The target is the RNA polymerase sigma factor SigA from Bacillaceae.

Target sequence: MFDTEEFYLKEVEKNKHLMHYEKLLIVLSKSGYSKAKFKLGQARQELVISITLEYLGSGLSFIDLINEANLGLMRGIEEINKLSDNDELDEHLKPFIHLSLQKALSHLKKQ

Starting binder: NEKEELIELMIKALKILLELSKNASEEEKEKIKKLIKRIYEIFEEIDDEDNPEEIEEKKELVKSYLKKVQ

The predicted pose of the binder on its target:
Amino acid sequence: MFDTEEFYLKEVEKNKHLMHYEKLLIVLSKSGYSKAKFKLGQARQELVISITLEYLGSGLSFIDLINEANLGLMRGIEEINKLSDNDELDEHLKPFIHLSLQKALSHLKKQ
Amino acid sequence: NEKEELIELMIKALKILLELSKNASEEEKEKIKKLIKRIYEIFEEIDDEDNPEEIEEKKELVKSYLKKVQ
Repeated sequence: MFDTEEFYLKEVEKNKHLMHYEKLLIVLSKSGYSKAKFKLGQARQELVISITLEYLGSGLSFIDLINEANLGLMRGIEEINKLSDNDELDEHLKPFIHLSLQKALSHLKKQ
Repeated sequence: NEKEELIELMIKALKILLELSKNASEEEKEKIKKLIKRIYEIFEEIDDEDNPEEIEEKKELVKSYLKKVQ
């Protein structure tokens, strides 16, 4: 049986090694290299999952919430040049993820 | 270890390239973009099973890219 949630979680585990390269990926992303931005997004899925869990039962499935959270994540990564050397990456990304989830749920309520 | 030294060298190289790019002409910016791409490609080629000789070759390649802009 193919399970979309199981597939996603397997991909997250496969990409877990990218966390060892986070500093490199941040600098590459600041240089404007889009492939590095994608890799940084793949490295930060545990944050996406952690925040998504706060929105379970909201009217969207886990996978739909993950997709919306990842849109927020990528918007935050596009703003990576605003991250100073002293700032924590997670604190930079969290507001973008929350905003995207909140907007998606607000849109759902209007339906 | 030697892989961590390579990563630190790549970070250092990228920071130098970014600083040079701030005041670079459009032609120089394109050269710097290509060197950044080549450094990203080295990152993708890093293998957990790389021996010290393979890692040293990658270090020398990164150093050669820096030499092209200095």

All structures and binding outcomes here are computed, and none has been tested by experiment.

## Variant 1: Position 40

Binder tyrosine 40, on helix 2, goes to phenylalanine. The tyrosine lies against target Leu28, Tyr33, Lys35, Ala36 and Lys39. The modelled interaction gets much weaker. Phe40 keeps the same neighbours, so the contacts don't explain the loss, though the missing hydroxyl suggests that a polar tip matters here.

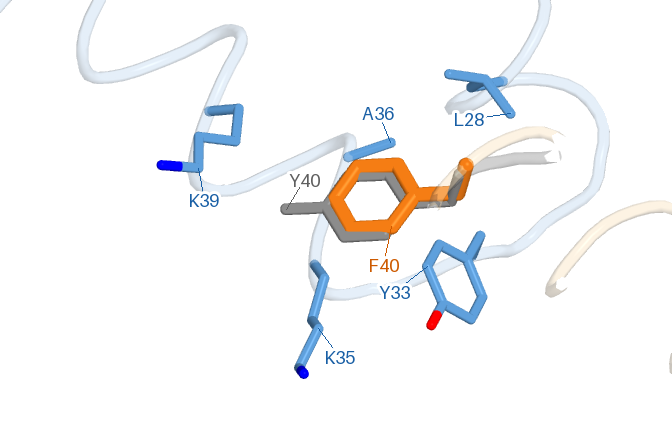
Tyrosine 40 to phenylalanine near target Leu28, Tyr33 and Lys35, with the old side chain gray, the new one orange and target residues blue. Throughout, dashed lines are the polar contacts of just the one model drawn; the text follows the consensus of the predictions, so the two can differ.

## Variant 2: Positions 10, 40 and 43

Methionine 10 goes to valine, tyrosine 40 to valine and phenylalanine 43 to alanine. On the target, the methionine touches Leu24, the tyrosine the patch around Tyr33, and the phenylalanine Tyr21, Leu24 and Leu25. The predicted loss is large. The binder shifts, with Val10 only grazing target Leu24, Val40 keeping Leu28 and Tyr33, and Ala43 meeting Leu28. Shrinking all three probably leaves the interface underfilled.

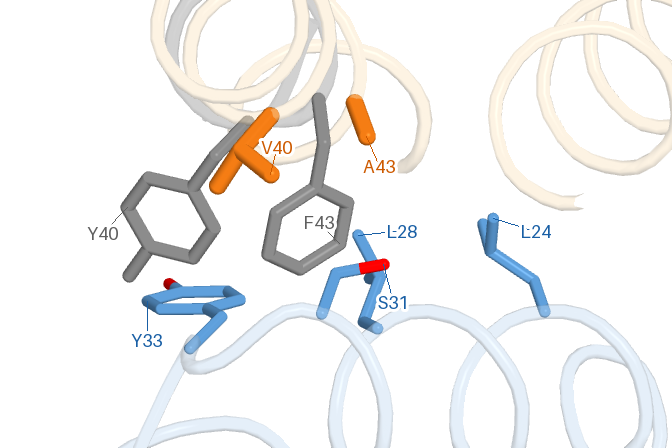
Tyrosine 40 to valine and phenylalanine 43 to alanine near target Leu24, Leu28 and Tyr33, with the old binder laid onto the new pose.

## Variant 3: Positions 10, 18 and 43

Methionine 10 becomes phenylalanine, leucine 18 isoleucine and phenylalanine 43 tryptophan. The originals meet target Leu24, Ser31 and the Tyr21/Leu24/Leu25 patch, respectively. This is a poorer predicted binder. Those contacts survive and Trp43 adds target Leu18, but binder Tyr40 loses target Ala36. The larger rings may disturb the fit, although no mutation can be singled out.

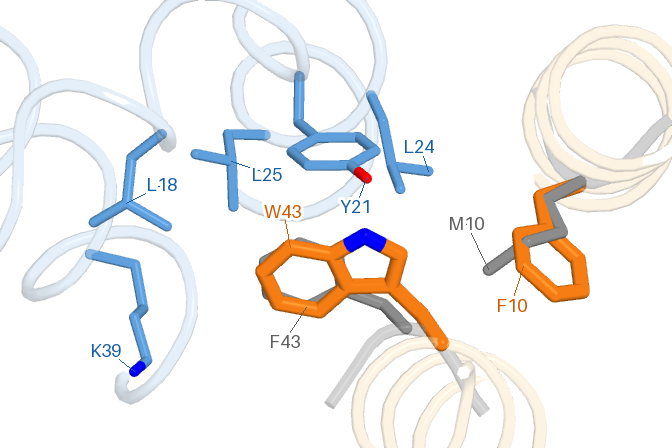
Phenylalanine 43 to tryptophan and methionine 10 to phenylalanine near target Leu18, Tyr21, Leu24 and Leu25.

## Variant 4: Positions 15, 40 and 46

Lysine 15 goes to arginine, tyrosine 40 to phenylalanine and isoleucine 46 to leucine. The lysine rests on target Val27, the tyrosine sits by Tyr33, and the isoleucine skims Tyr21. The variant is expected to be a far weaker binder. Leu46 meets target Tyr21 more fully, but Arg15 only brushes Val27 and Asp85, and Phe40 lacks the Lys39 contact. Phe40, already costly alone, could account for the result.

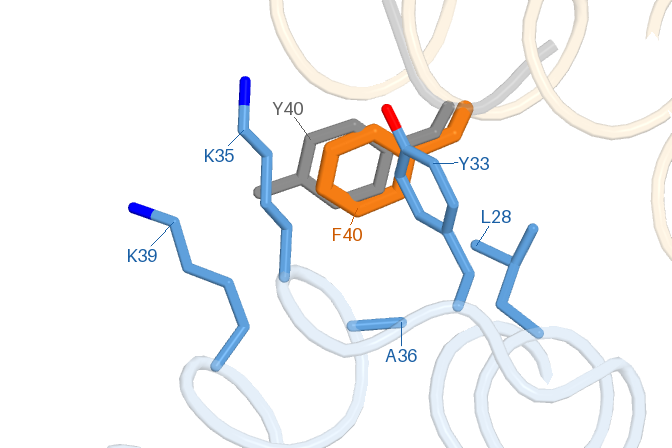
Tyrosine 40 to phenylalanine among target Leu28, Tyr33, Lys35, Ala36 and Lys39.

## Variant 5: Positions 36, 37 and 43

Isoleucine 36 becomes glutamate, lysine 37 arginine and phenylalanine 43 leucine. They start against target Ser31, Tyr33 and the Tyr21/Leu24/Leu25 patch, respectively. Together the mutations are predicted to be very harmful. Arg37 keeps target Tyr33, but Glu36 has little contact and Leu43 misses Leu25. Thinner hydrophobic packing is a plausible cause.

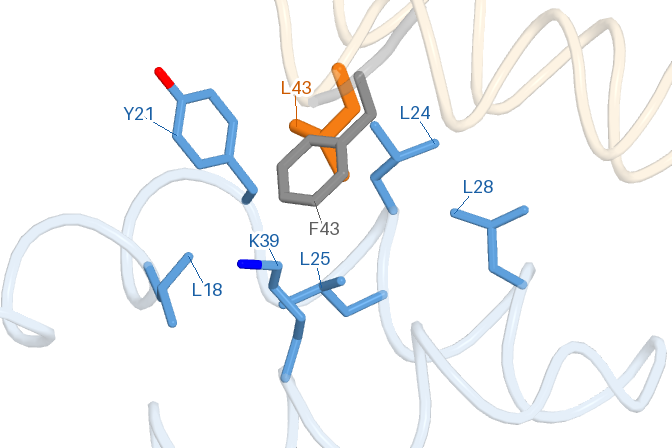
Phenylalanine 43 to leucine beside target Tyr21, Leu24 and Leu25.

## Variant 6: Positions 7, 40 and 43

Isoleucine 7 goes to serine, tyrosine 40 to phenylalanine and phenylalanine 43 to arginine. Residues 7 and 43 share target Tyr21, while residue 40 lies by Tyr33. The modelled interaction weakens sharply. The binder docks differently, with Arg43 forming salt bridges to target Glu13 and Glu46, and Phe40 against Glu46 and Ile49. The original hydrophobic site probably suits the new polar side chains poorly.

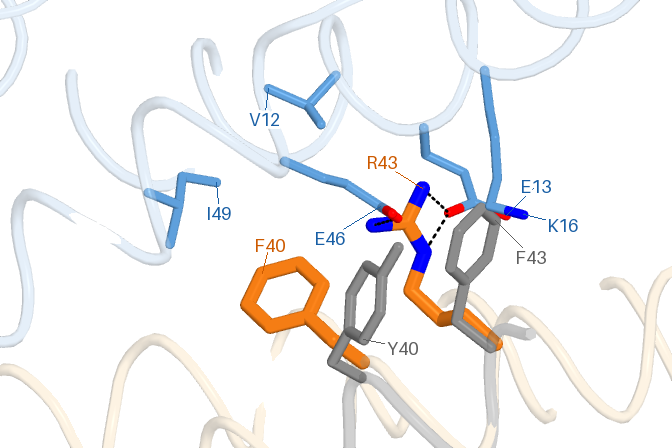
Phenylalanine 43 to arginine and tyrosine 40 to phenylalanine near target Glu13, Glu46 and Ile49, with the old binder laid onto the new pose.

## Variant 7: Position 14

Leucine 14, on helix 1 against target Val27 and Leu28, becomes lysine. A large predicted loss follows, and the binder can no longer be placed reliably. Burying a charge against two hydrophobic side chains is the likely problem.

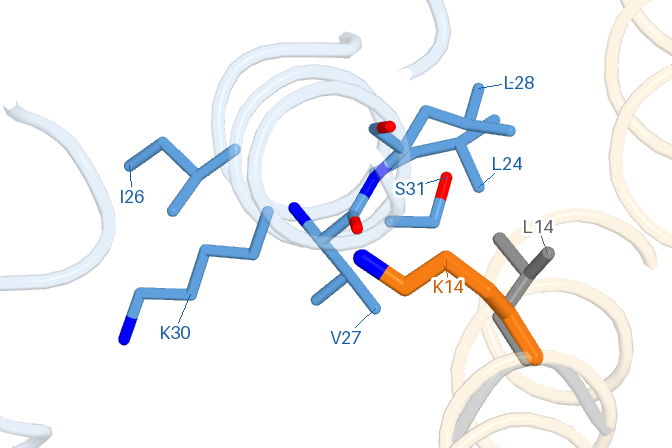
Leucine 14 to lysine near target Val27 and Leu28, with the variant laid onto the earlier design's pose.

## Variant 8: Position 3

Lysine 3, which just reaches target Tyr21, goes to arginine. The mutation is predicted to be harmless, with no clear benefit, and is not kept. Arg3 makes the same glancing contact, as one might expect of a like-charged swap at the rim.

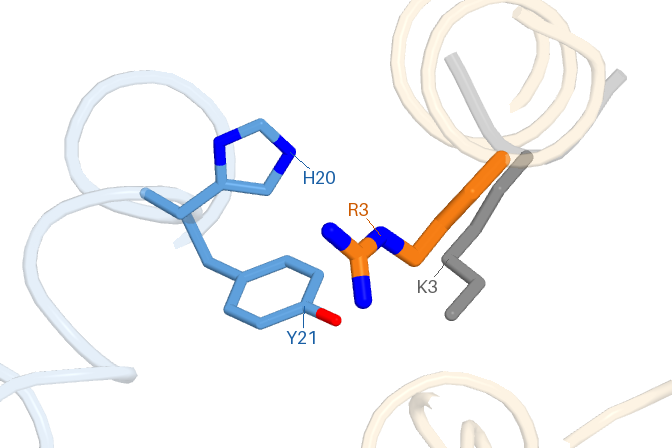
Lysine 3 to arginine near target His20 and Tyr21.

## Variant 9: Position 11

Isoleucine 11, nestled against target Lys23 and Leu24, becomes phenylalanine. The result is a much poorer predicted binder. The ring trades target Leu24 for Val27. Binder Phe43 gains contacts, but binder Lys15 loses target Val27, and binder Leu18 and Ile36 lose target Ser31. The ring seems too bulky for the helices to sit as before.

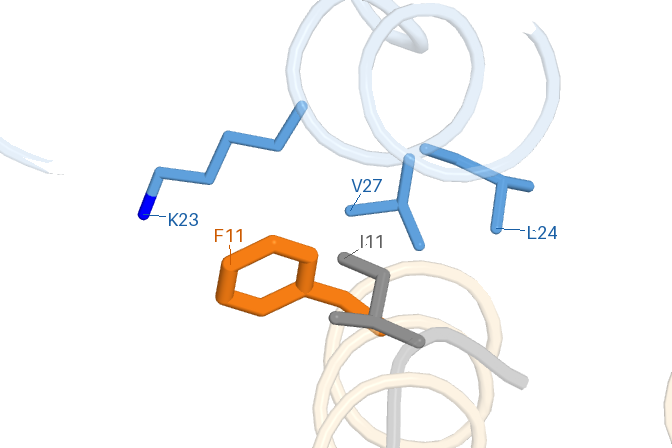
Isoleucine 11 to phenylalanine beside target Lys23, Leu24 and Val27.

## Variant 10: Positions 3, 11 and 43

Lysine 3 goes to asparagine, isoleucine 11 to alanine and phenylalanine 43 to tyrosine. The lysine grazes target Tyr21, and the other two share Leu24. Predicted binding is far weaker, with no dependable placement of the binder. Ala11 may leave a cavity and Tyr43 may bury a hydroxyl, but their effects can't be separated.

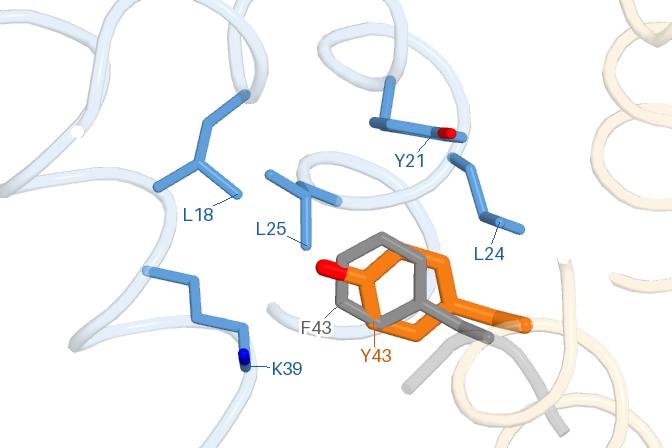
Phenylalanine 43 to tyrosine near target Tyr21, Leu24 and Leu25.

## Variant 11: Position 37

Lysine 37, lying against target Tyr33, becomes leucine. The modelled interaction gets weaker. Leu37 still meets that ring, so the contacts offer no explanation. A long, charged side chain may simply suit this spot beside the target loop better.

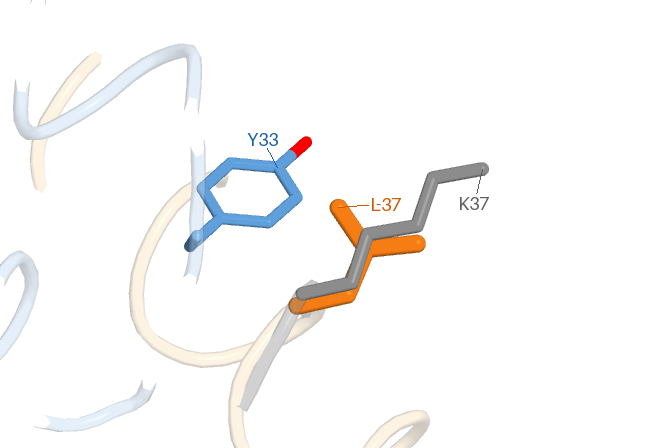
Lysine 37 to leucine beside target Tyr33.

## Variant 12: Position 40

Tyrosine 40, which spans the target from Leu28 to Lys39, goes to aspartate. This is predicted to be very harmful. Asp40 only brushes target Leu28, and a new salt bridge from binder Glu44 to target Lys39 does not compensate. Polarity without reach appears insufficient.

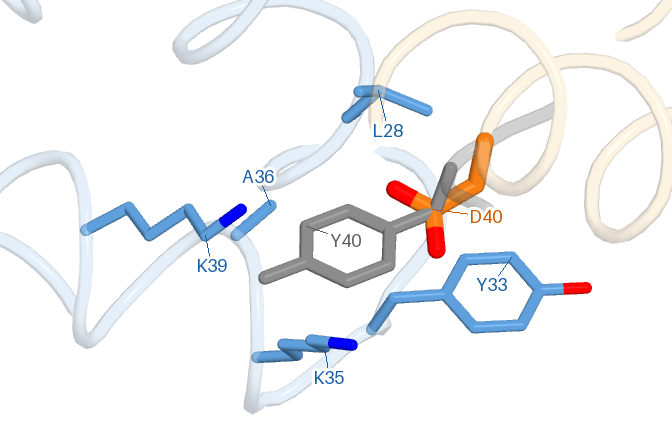
Tyrosine 40 to aspartate near target Leu28, Tyr33 and Lys39.

## Variant 13: Positions 36, 40 and 46

Isoleucine 36 becomes tyrosine, tyrosine 40 phenylalanine and isoleucine 46 histidine. These positions touch target Ser31, the Tyr33 patch and, lightly, Tyr21. The predicted loss is severe, and the binder's placement becomes uncertain. Phe40 is a known liability, so little can be concluded about the other two.

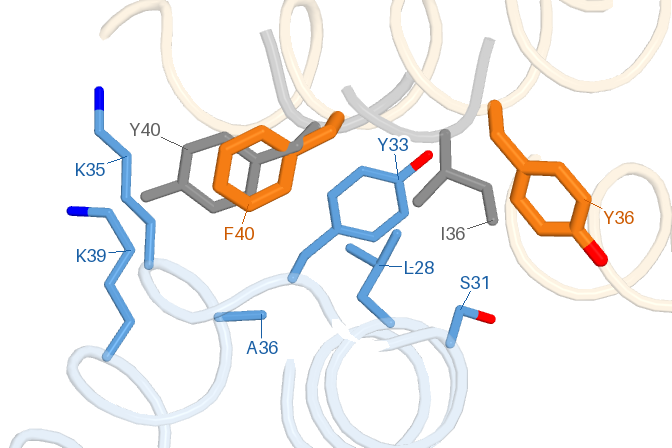
Tyrosine 40 to phenylalanine and isoleucine 36 to tyrosine near target Leu28, Ser31 and Tyr33.

## Variant 14: Position 15

Lysine 15, resting on target Val27, goes to tyrosine. Predicted binding is essentially unchanged, and the working design keeps its lysine. Tyr15 also covers target Val27, which suggests that this contact needs carbon surface more than charge.

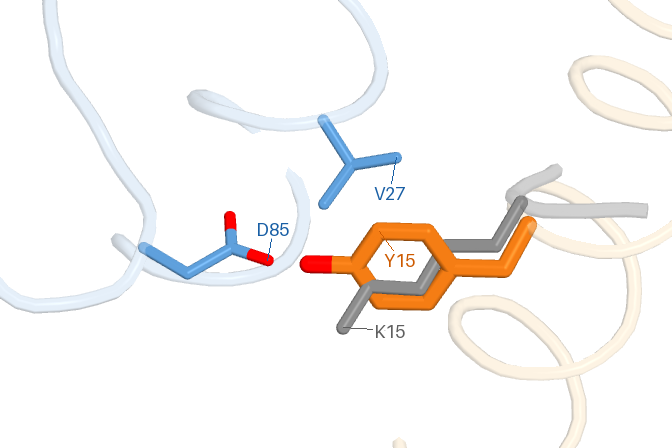
Lysine 15 to tyrosine near target Val27 and Asp85.

## Variant 15: Position 40

Tyrosine 40, set between target Leu28, Tyr33 and their neighbours, becomes methionine. The variant is expected to be a much weaker binder. Met40 retains the tyrosine's partners, and binder Phe43 even gains target Lys39. As with phenylalanine, the contacts don't account for the loss, and the lack of a hydrogen-bond donor may matter.

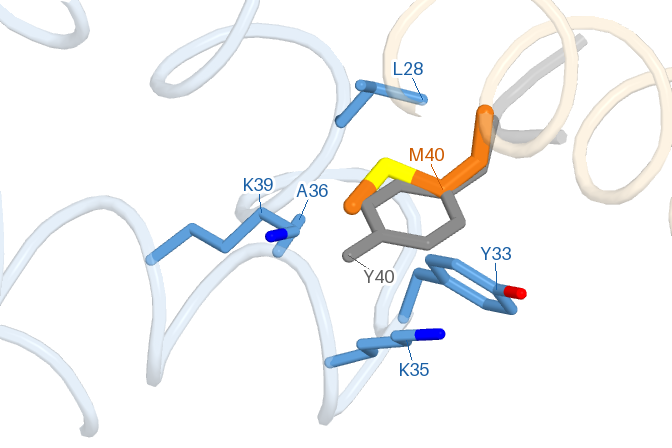
Tyrosine 40 to methionine among target Leu28, Tyr33, Lys35, Ala36 and Lys39.

## Variant 16: Position 40

Tyrosine 40, in contact with target Leu28, Tyr33, Lys35, Ala36 and Lys39, goes to arginine. The modelled interaction gets stronger, and this becomes the working design.

Arg40 lies along target Tyr33 and hydrogen-bonds to both the backbone and side chain of target Ser31. Binder Phe43 gains target Leu28 and Lys39, and binder Glu44 hydrogen-bonds to target Tyr33, while binder Ile36 and Lys37 lose their contacts. Arginine probably suits the site because it combines length with a hydrogen-bond-donating tip, as tyrosine does and the other replacements do not.

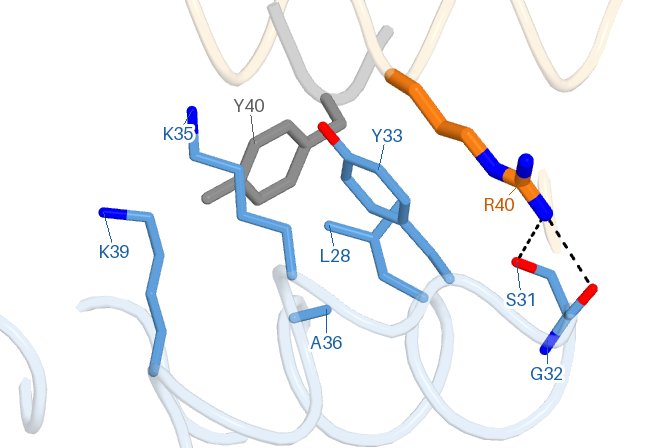
Tyrosine 40 to arginine beside target Ser31, Gly32 and Tyr33.

## Variant 17: Positions 44, 57 and 59

On the Arg40 design, glutamate 44 goes to aspartate, glutamate 57 to arginine and lysine 59 to isoleucine. The first hydrogen-bonds to target Tyr33 and forms a salt bridge with Lys35, while the others, on helix 3, have no lasting target contact. There is a further predicted gain, and all three are kept.

Asp44 preserves both interactions. Binder Asp47 now hydrogen-bonds to target His17 and Tyr21, and binder Phe43 exchanges target Tyr21 for Tyr33. The shorter acid may let helix 2 settle closer, but the helix 3 mutations could also contribute.

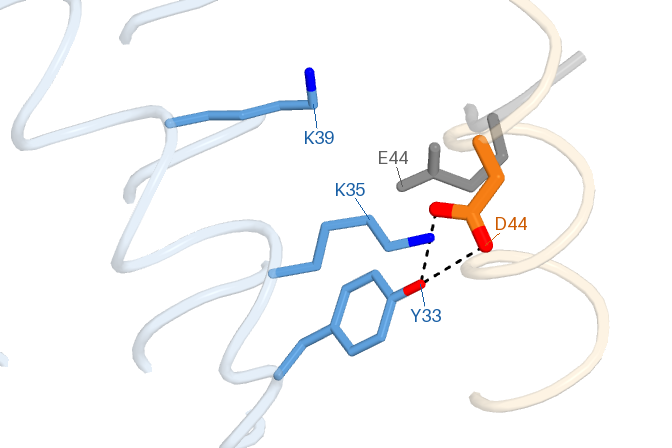
Glutamate 44 to aspartate near target Tyr33, Lys35 and Lys39.

## What the predictions favor

The best predicted binder carries Arg40, Asp44, Arg57 and Ile59, and its interface is modelled with confidence.

Final binder: NEKEELIELMIKALKILLELSKNASEEEKEKIKKLIKRIREIFDEIDDEDNPEEIERKIELVKSYLKKVQ

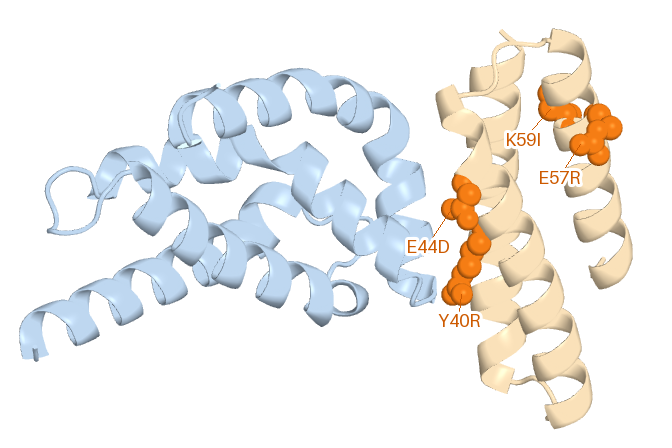
The final complex, with the target pale blue, the binder pale orange and side chains that differ from the start as orange spheres.

The predictions favor a close-fitting hydrophobic centre. Binder Ile7, Met10, Ile11 and Leu14 cover target Tyr21, Leu24, Val27 and Leu28, with Leu18 against target Ser31. Binder Phe43 covers target Leu24, Leu25, Leu28 and Tyr33, and Ile46 meets target Tyr21. Avoid a positive charge at binder position 14 or a bulky ring at 11. Phenylalanine is the safest choice at 43, though it was only ever replaced alongside other mutations.

Around that centre, the models favor well-placed polar groups. Binder position 40 wants a long hydrogen-bond donor, best supplied by arginine reaching target Ser31, so avoid short or purely hydrophobic residues there. An acid at 44 pairs with target Tyr33 and Lys35, while binder Asp47 and Glu4 hydrogen-bond to target His17/Tyr21 and His20, respectively. In the starting design, position 37 prefers lysine to leucine, while 3 tolerates arginine and 15 tyrosine. Extra contacts alone do not ensure stronger predicted binding.